# A helical minibinder against a Massilia DUF6985 protein

The target is a DUF6985 domain-containing protein from Massilia, possibly just one domain of it: MNVPNMFGLFKSRPCHHPDLGTLTRSRGMWRGALRLASHPVPVAVSGTRQGPDAAALAAACAAPGLLPGWMPIVARALFDHYAPGLDAYRRGEFDTADDPFPLISKPAEVWKHVKLVFLAASPVDGQMMTELGYETAWDIEHTLCARFVGNDFIELNGSVLPP

The starting binder has 83 residues: MPLSPEEEELLSALERGLYVYVLLLERSEPDDEERRRMEEIIREMREAIESGDAERMRAAVRRAYEASPAFREYMPMLGKFLR

Folding the sequences together gives this model.
Amino acid sequence: MNVPNMFGLFKSRPCHHPDLGTLTRSRGMWRGALRLASHPVPVAVSGTRQGPDAAALAAACAAPGLLPGWMPIVARALFDHYAPGLDAYRRGEFDTADDPFPLISKPAEVWKHVKLVFLAASPVDGQMMTELGYETAWDIEHTLCARFVGNDFIELNGSVLPP
Amino acid sequence: MPLSPEEEELLSALERGLYVYVLLLERSEPDDEERRRMEEIIREMREAIESGDAERMRAAVRRAYEASPAFREYMPMLGKFLR
């Protein structure tokens, strides 16, 4: 049993999920892990103090099966984000003596230069939004977040913080 | 006083927002005056959450939105609670 009012900010009892493992509530979200792209990936899903949102859990658990169809779309978006930096590099606008700029010539090559660092699922305007957070070798100051509603790609967004 | 389901959503979103505002403070490296303003907003968010008072929580969101365009950009989902 959680003791919700004893410590100021409420603590909820951890719960177990067959696919996400032990879910703990922290910073307003329920957190677990899921194998995604052949790696364990941190997962954060919406919910309340009483428990994770069933729809958010379902969206998170659906991601492994949907990811193969998502990857070409995300690769294009990531490459489009990359491309202006390549133009600047080719014009000699980068000081790259000790930090080589990655040379990527097509979308499929982005995967060697990124890392999937989180999956998040929460509602936005009544629709369940699934977010895939990527760290990239060409933009170390931002996590780039690919956003989906169901199978529909919404955007790649650089104005996010990890959950 | 029990919160409605919508107010429970606000509480959870504001808990996330509190963490985001702390990250913004840490990343922006504010001068002493701006740091004090940001710390006051953080305190108001924390106190609002601890109170469980929906009006205080909405006021804390409103104040953070007015003070920080970056916070509004990172936490746009909080806007629905201000209607």

The target site combines a basic patch (R25, R27, R49) with largely nonpolar loops at both ends of the chain. On the binder's helix 1, E8 and E15 form salt bridges with target R49 and R25, while S12 hydrogen-bonds to target R25 and the G47 backbone. Binder E73 and Y74, on helix 4, lie near target S159.

All structures and binding changes here are computed predictions, not observations. Each design is compared with the parent, the best design up to that point.

## Helices 1 and 2 along the site

What follows from E to N at position 50, on helix 2?

Result: The design ranks about level with the parent. Binder E50 only grazes target L9, and N50 only grazes F7 and L9, so the charge probably matters little here. Binder Y19 gains a hydrogen bond to target R27, with no evident benefit.

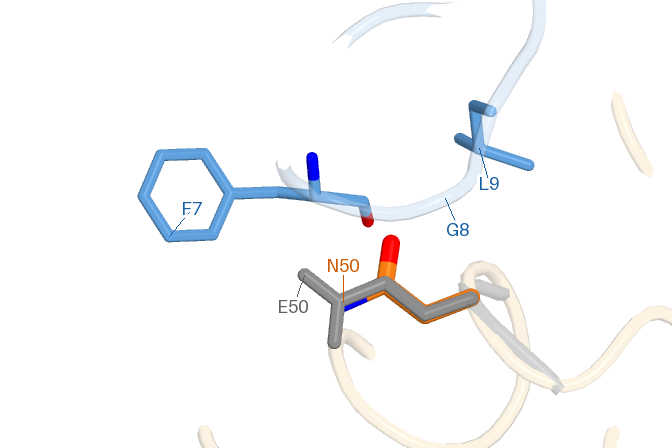
E to N at position 50 near target F7 and L9, with the old side chain gray, the new one orange and target residues blue. These views use one predicted model apiece and draw its polar contacts as dashes; the text follows the consensus of the predictions, so the two can differ.

How does helix 1 respond to L to P at position 11?

Result: Predicted binding is far weaker. Proline still rests against target R49, as leucine does, but binder E8 loses its salt bridge to R49 and binder S12 its hydrogen bond to G47. Proline lacks the backbone NH that a helix relies on, so it may distort this stretch.

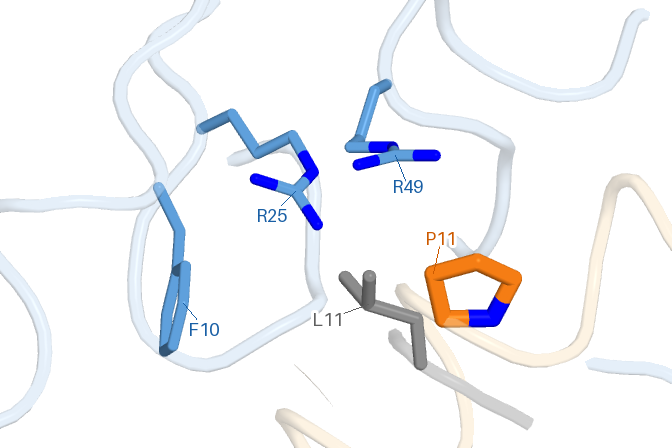
L to P at position 11, with target F10, R25 and R49.

What about E to L at position 15?

Result: This design ranks worse. Leucine touches target F10 and G28 but cannot keep the salt bridge to R25. The binder repositions, and its R16 leaves target L161 to P163 for S122 and E131. The charge pair seems worth more than the nonpolar contact replacing it.

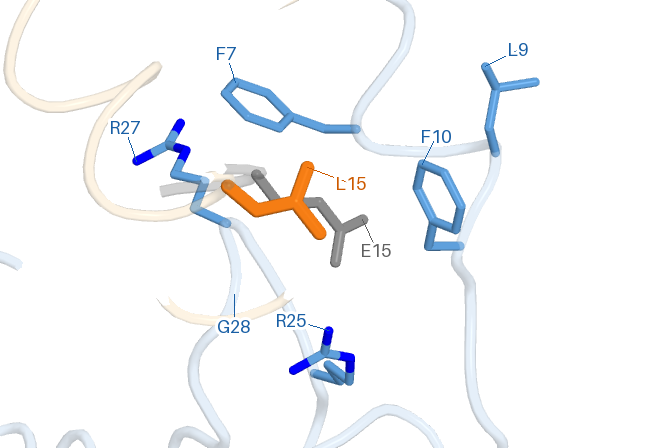
E to L at position 15, with target F10, R25 and G28.

One residue along, what does R to A at position 16 do?

Result: The design is expected to be a much weaker binder. Binder R16 hydrogen-bonds to the backbone of target L161 and P162 and leans on P163. Alanine instead touches target M29 and makes a backbone hydrogen bond with R27, while binder V20 and E73 lose their hold on L161 and S159. A methyl group is probably too short to engage the target's C-terminal tail.

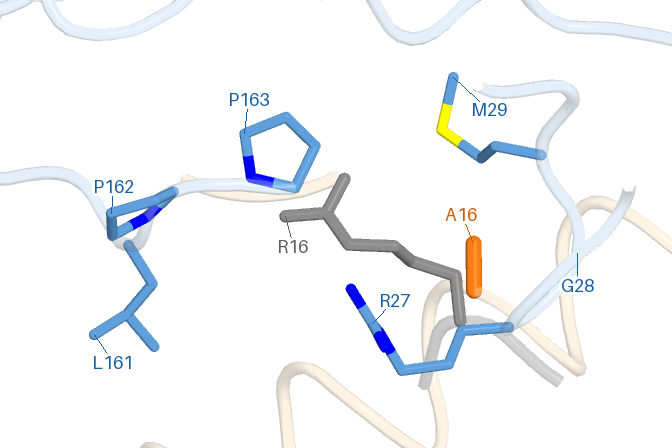
R to A at position 16, with target R27, M29 and L161 to P163.

Suppose we combine L to F at position 18 with I to E at position 49, on helix 2?

Result: The pair ranks lower. Binder L18 has no consistent target contact and I49 only brushes F10, whereas both new residues reach target F7. Binder R16 loses its hydrogen bond to L161. A carboxylate beside a nonpolar ring may be costly, but the two changes cannot be judged separately.

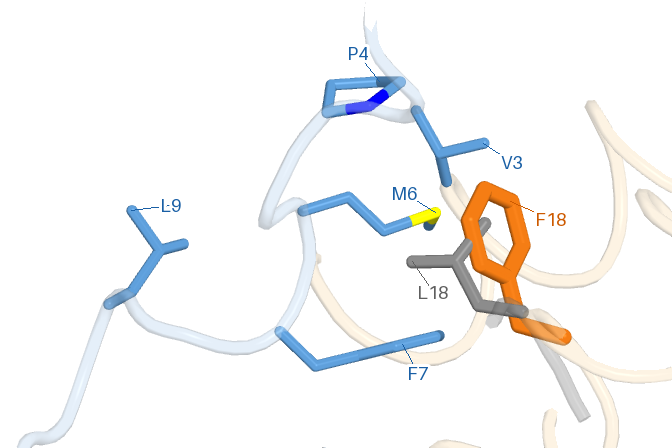
L to F at position 18, with target M6, F7 and L9.

## The face opposite the target's arginines

How does the binder fare with E to Y at position 15 and L to V at position 23?

Result: It ranks far worse. The model cannot place it reliably, so its new contacts are unknown. Tyrosine removes the charge that pairs with target R25, and valine shortens a side chain that touches target L161. Either or both could be responsible.

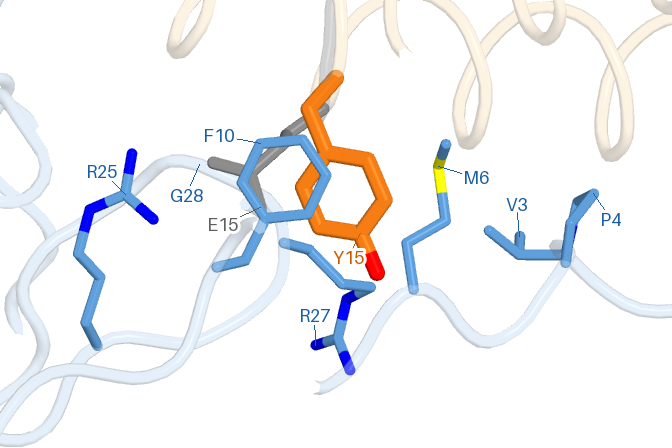
E to Y at position 15, with target F10, R25, R27 and G28.

What happens with Y to E at position 19?

Result: The change is predicted to destabilize the complex. Glutamate lies against target R27, as tyrosine does, yet no salt bridge appears, and binder E73 loses contact with target S159. A broad ring may suit the arginine's flat head and long stem better than an opposite charge does.

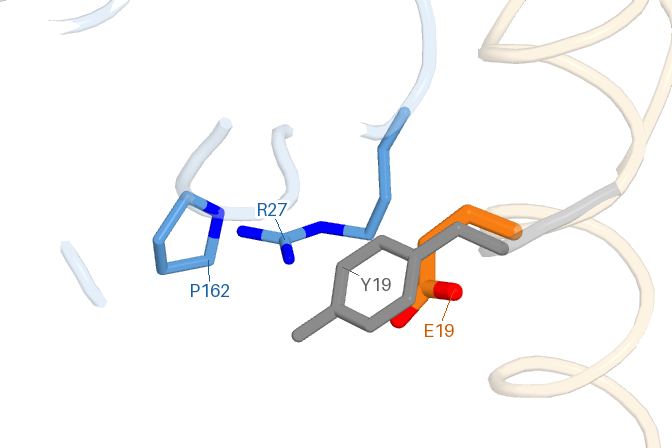
Y to E at position 19, with target R27 and P162.

And Y to R at position 19?

Result: Predicted binding is much weaker, and no dependable arrangement of the complex emerges. The ring is again gone, and a positive charge would now face target R27, which plausibly adds repulsion.

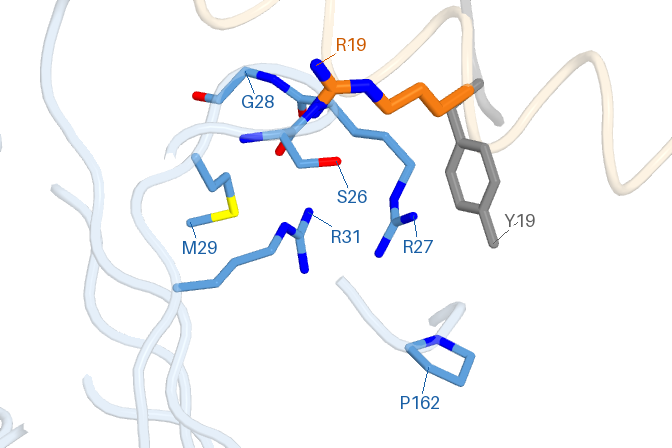
Y to R at position 19, laid onto the parent's pose near target R27, M29 and R31.

Where does E to K at position 15 leave the design?

Result: It ranks far lower. Its placement is too uncertain to read contacts from, but lysine would put a like charge where glutamate pairs with target R25.

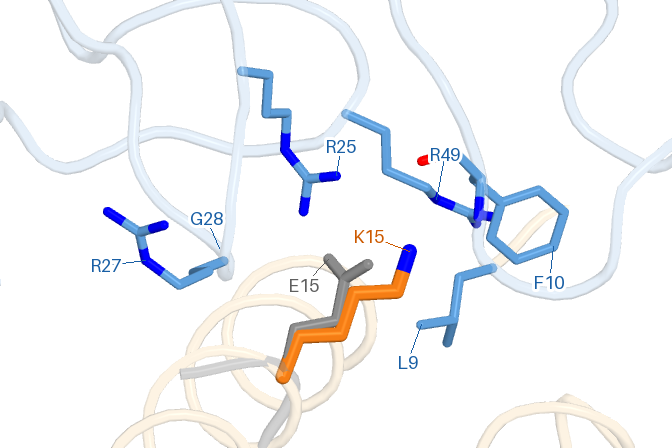
E to K at position 15, laid onto the parent's pose near target R25, R27 and R49.

What comes of E to D at position 8 together with S to R at position 12?

Result: A far weaker binder is expected, with no trustworthy bound structure. The shorter aspartate may struggle to reach target R49. Arginine would bring bulk and positive charge to where serine hydrogen-bonds with target R25 and G47. Neither change is tested alone.

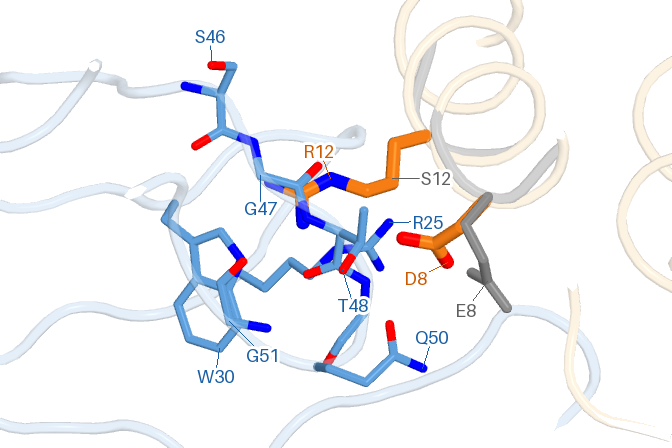
S to R at position 12 and E to D at position 8, laid onto the parent's pose near target R25, G47 and R49.

## Helix 1 and the target's terminal loops

Now consider E to Q at position 9 with R to H at position 16. How do they compare with the parent?

Result: Predicted binding is stronger, and this design becomes the parent. Position 9 only skims target T48, before and after. Histidine gives up arginine's hydrogen bonds to the tail, bonds to the backbone of target R27, and nestles against M29 and P163. Binder Y19 and V22 reach target F7, and binder P76 reaches V124.

Alanine at position 16 also meets R27 and M29, so those contacts alone cannot explain the gain. Histidine's ability to touch P163 as well may matter, but Q9 could also contribute.

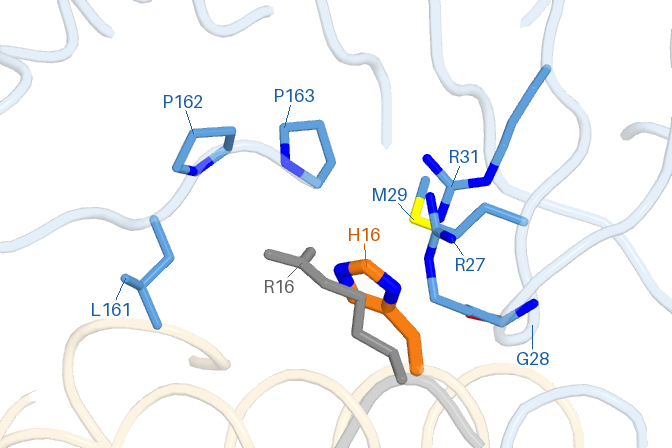
R to H at position 16, with target R27, M29 and P163.

With Q9 and H16 in place, what does L to Y at position 18 do?

Result: It is predicted to stabilize the complex and is carried forward. In the parent, binder L18 touches target M6, while tyrosine covers both M6 and F7. Binder E15 and I49 also meet F7, as Y19 and V22 leave it. The larger ring probably buries more of this nonpolar loop. The earlier F18 design, which ranks lower, carries E49 and has a different parent, so it does not show whether tyrosine's hydroxyl matters.

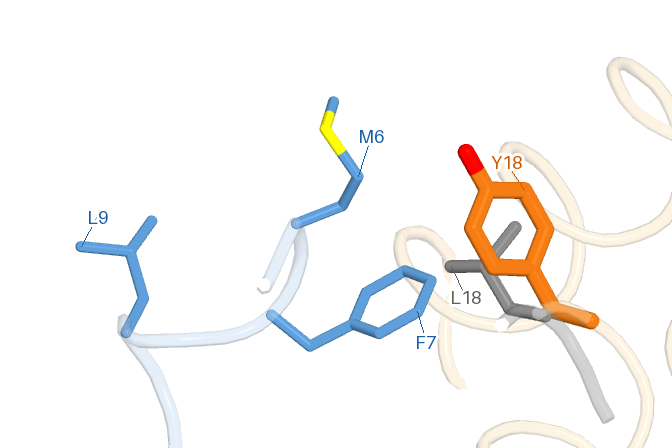
L to Y at position 18, with target M6, F7 and L9.

What if we keep Y18 and make Q to E at position 9 and H to R at position 16?

Result: The design ranks much worse. Arginine touches target M29 but loses histidine's contacts with R27 and P163, while position 9 stays at the margin. Binder E73 and Y74 lose their backbone hydrogen bonds to target R147, and P76 leaves V124. Renewed contacts with target S159 and L161 apparently do not compensate. This supports Q9 and H16 as a pair without separating their roles.

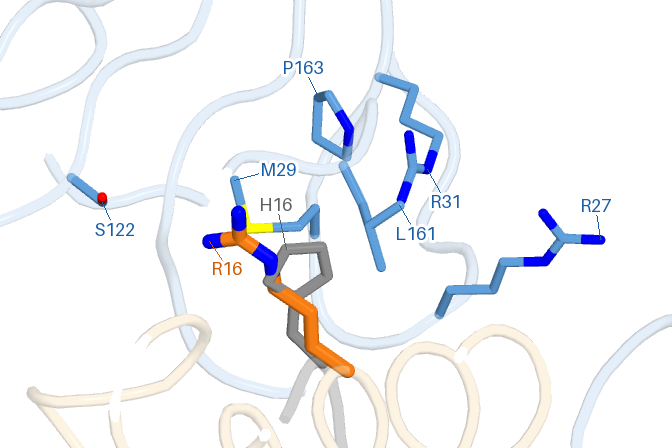
H to R at position 16, with target R27, M29 and P163.

How does E to K at position 15 play out in the current parent?

Result: Predicted binding is again far weaker, and the binder's position is unresolved. The parent's E15 pairs with target R25 while touching F7, R27 and G28. A positive charge appears to suit this spot poorly in either background.

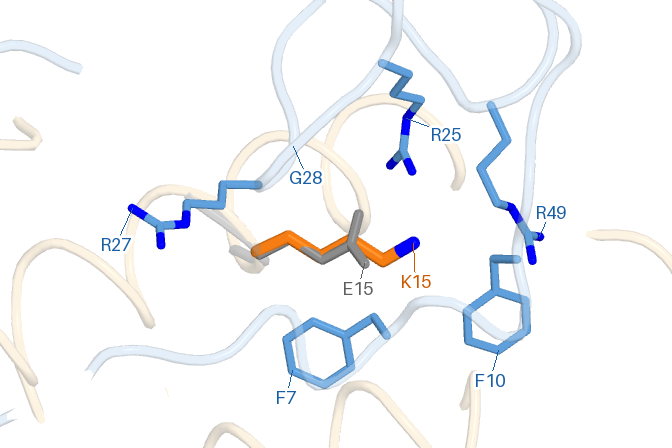
E to K at position 15, laid onto the parent's pose near target F7, R25 and R27.

What does R to Y at position 27 of the binder's helix 1 bring?

Result: The ranking is essentially unchanged, and the parent stays. The binder's arginine makes only glancing contact with target H142, S159 and V160, whereas tyrosine settles against L161. An extra contact at the rim need not improve predicted binding.

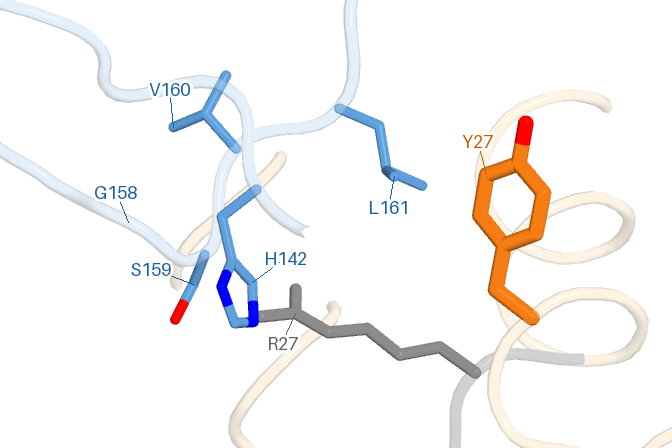
R to Y at binder position 27, with target H142, S159, V160 and L161.

## The interface as a whole

The best design carries Q9, H16 and Y18, ranks far better than the start, and has a confidently predicted interface: MPLSPEEEQLLSALEHGYYVYVLLLERSEPDDEERRRMEEIIREMREAIESGDAERMRAAVRRAYEASPAFREYMPMLGKFLR

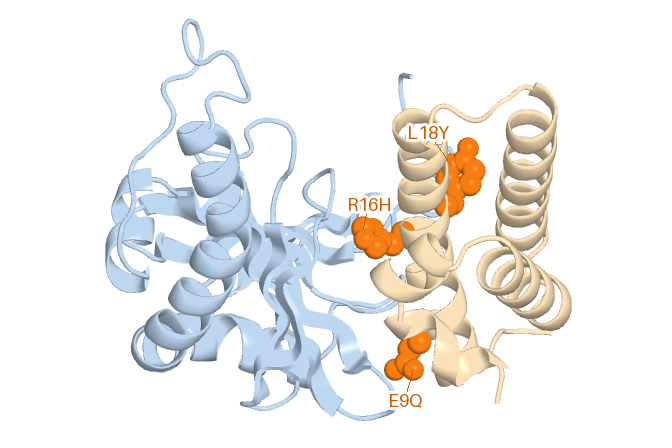
The final complex, with the target pale blue, the binder pale orange and side chains that differ from the start as orange spheres.

The predictions favor a helix 1 that complements the target's arginines. That means E15 opposite R25 and Y19 against R27, with E8 pairing with R49 and a small, polar S12 near G47, although those last two are only tested together.

They also favor H16, accompanied by Q9, against target M29 and P163, and Y18 over target M6 and F7. In the final model, binder helix 2 adds cover for F7, binder L23 touches L161, and binder residues 73, 74, 76 and 77 engage the surface around target R147, V124 and S122.

The predictions argue against proline at binder position 11, losing the acid at 15, alanine at 16, and either charge in place of Y19. Binder positions 27 and 50 appear tolerant of the changes tried.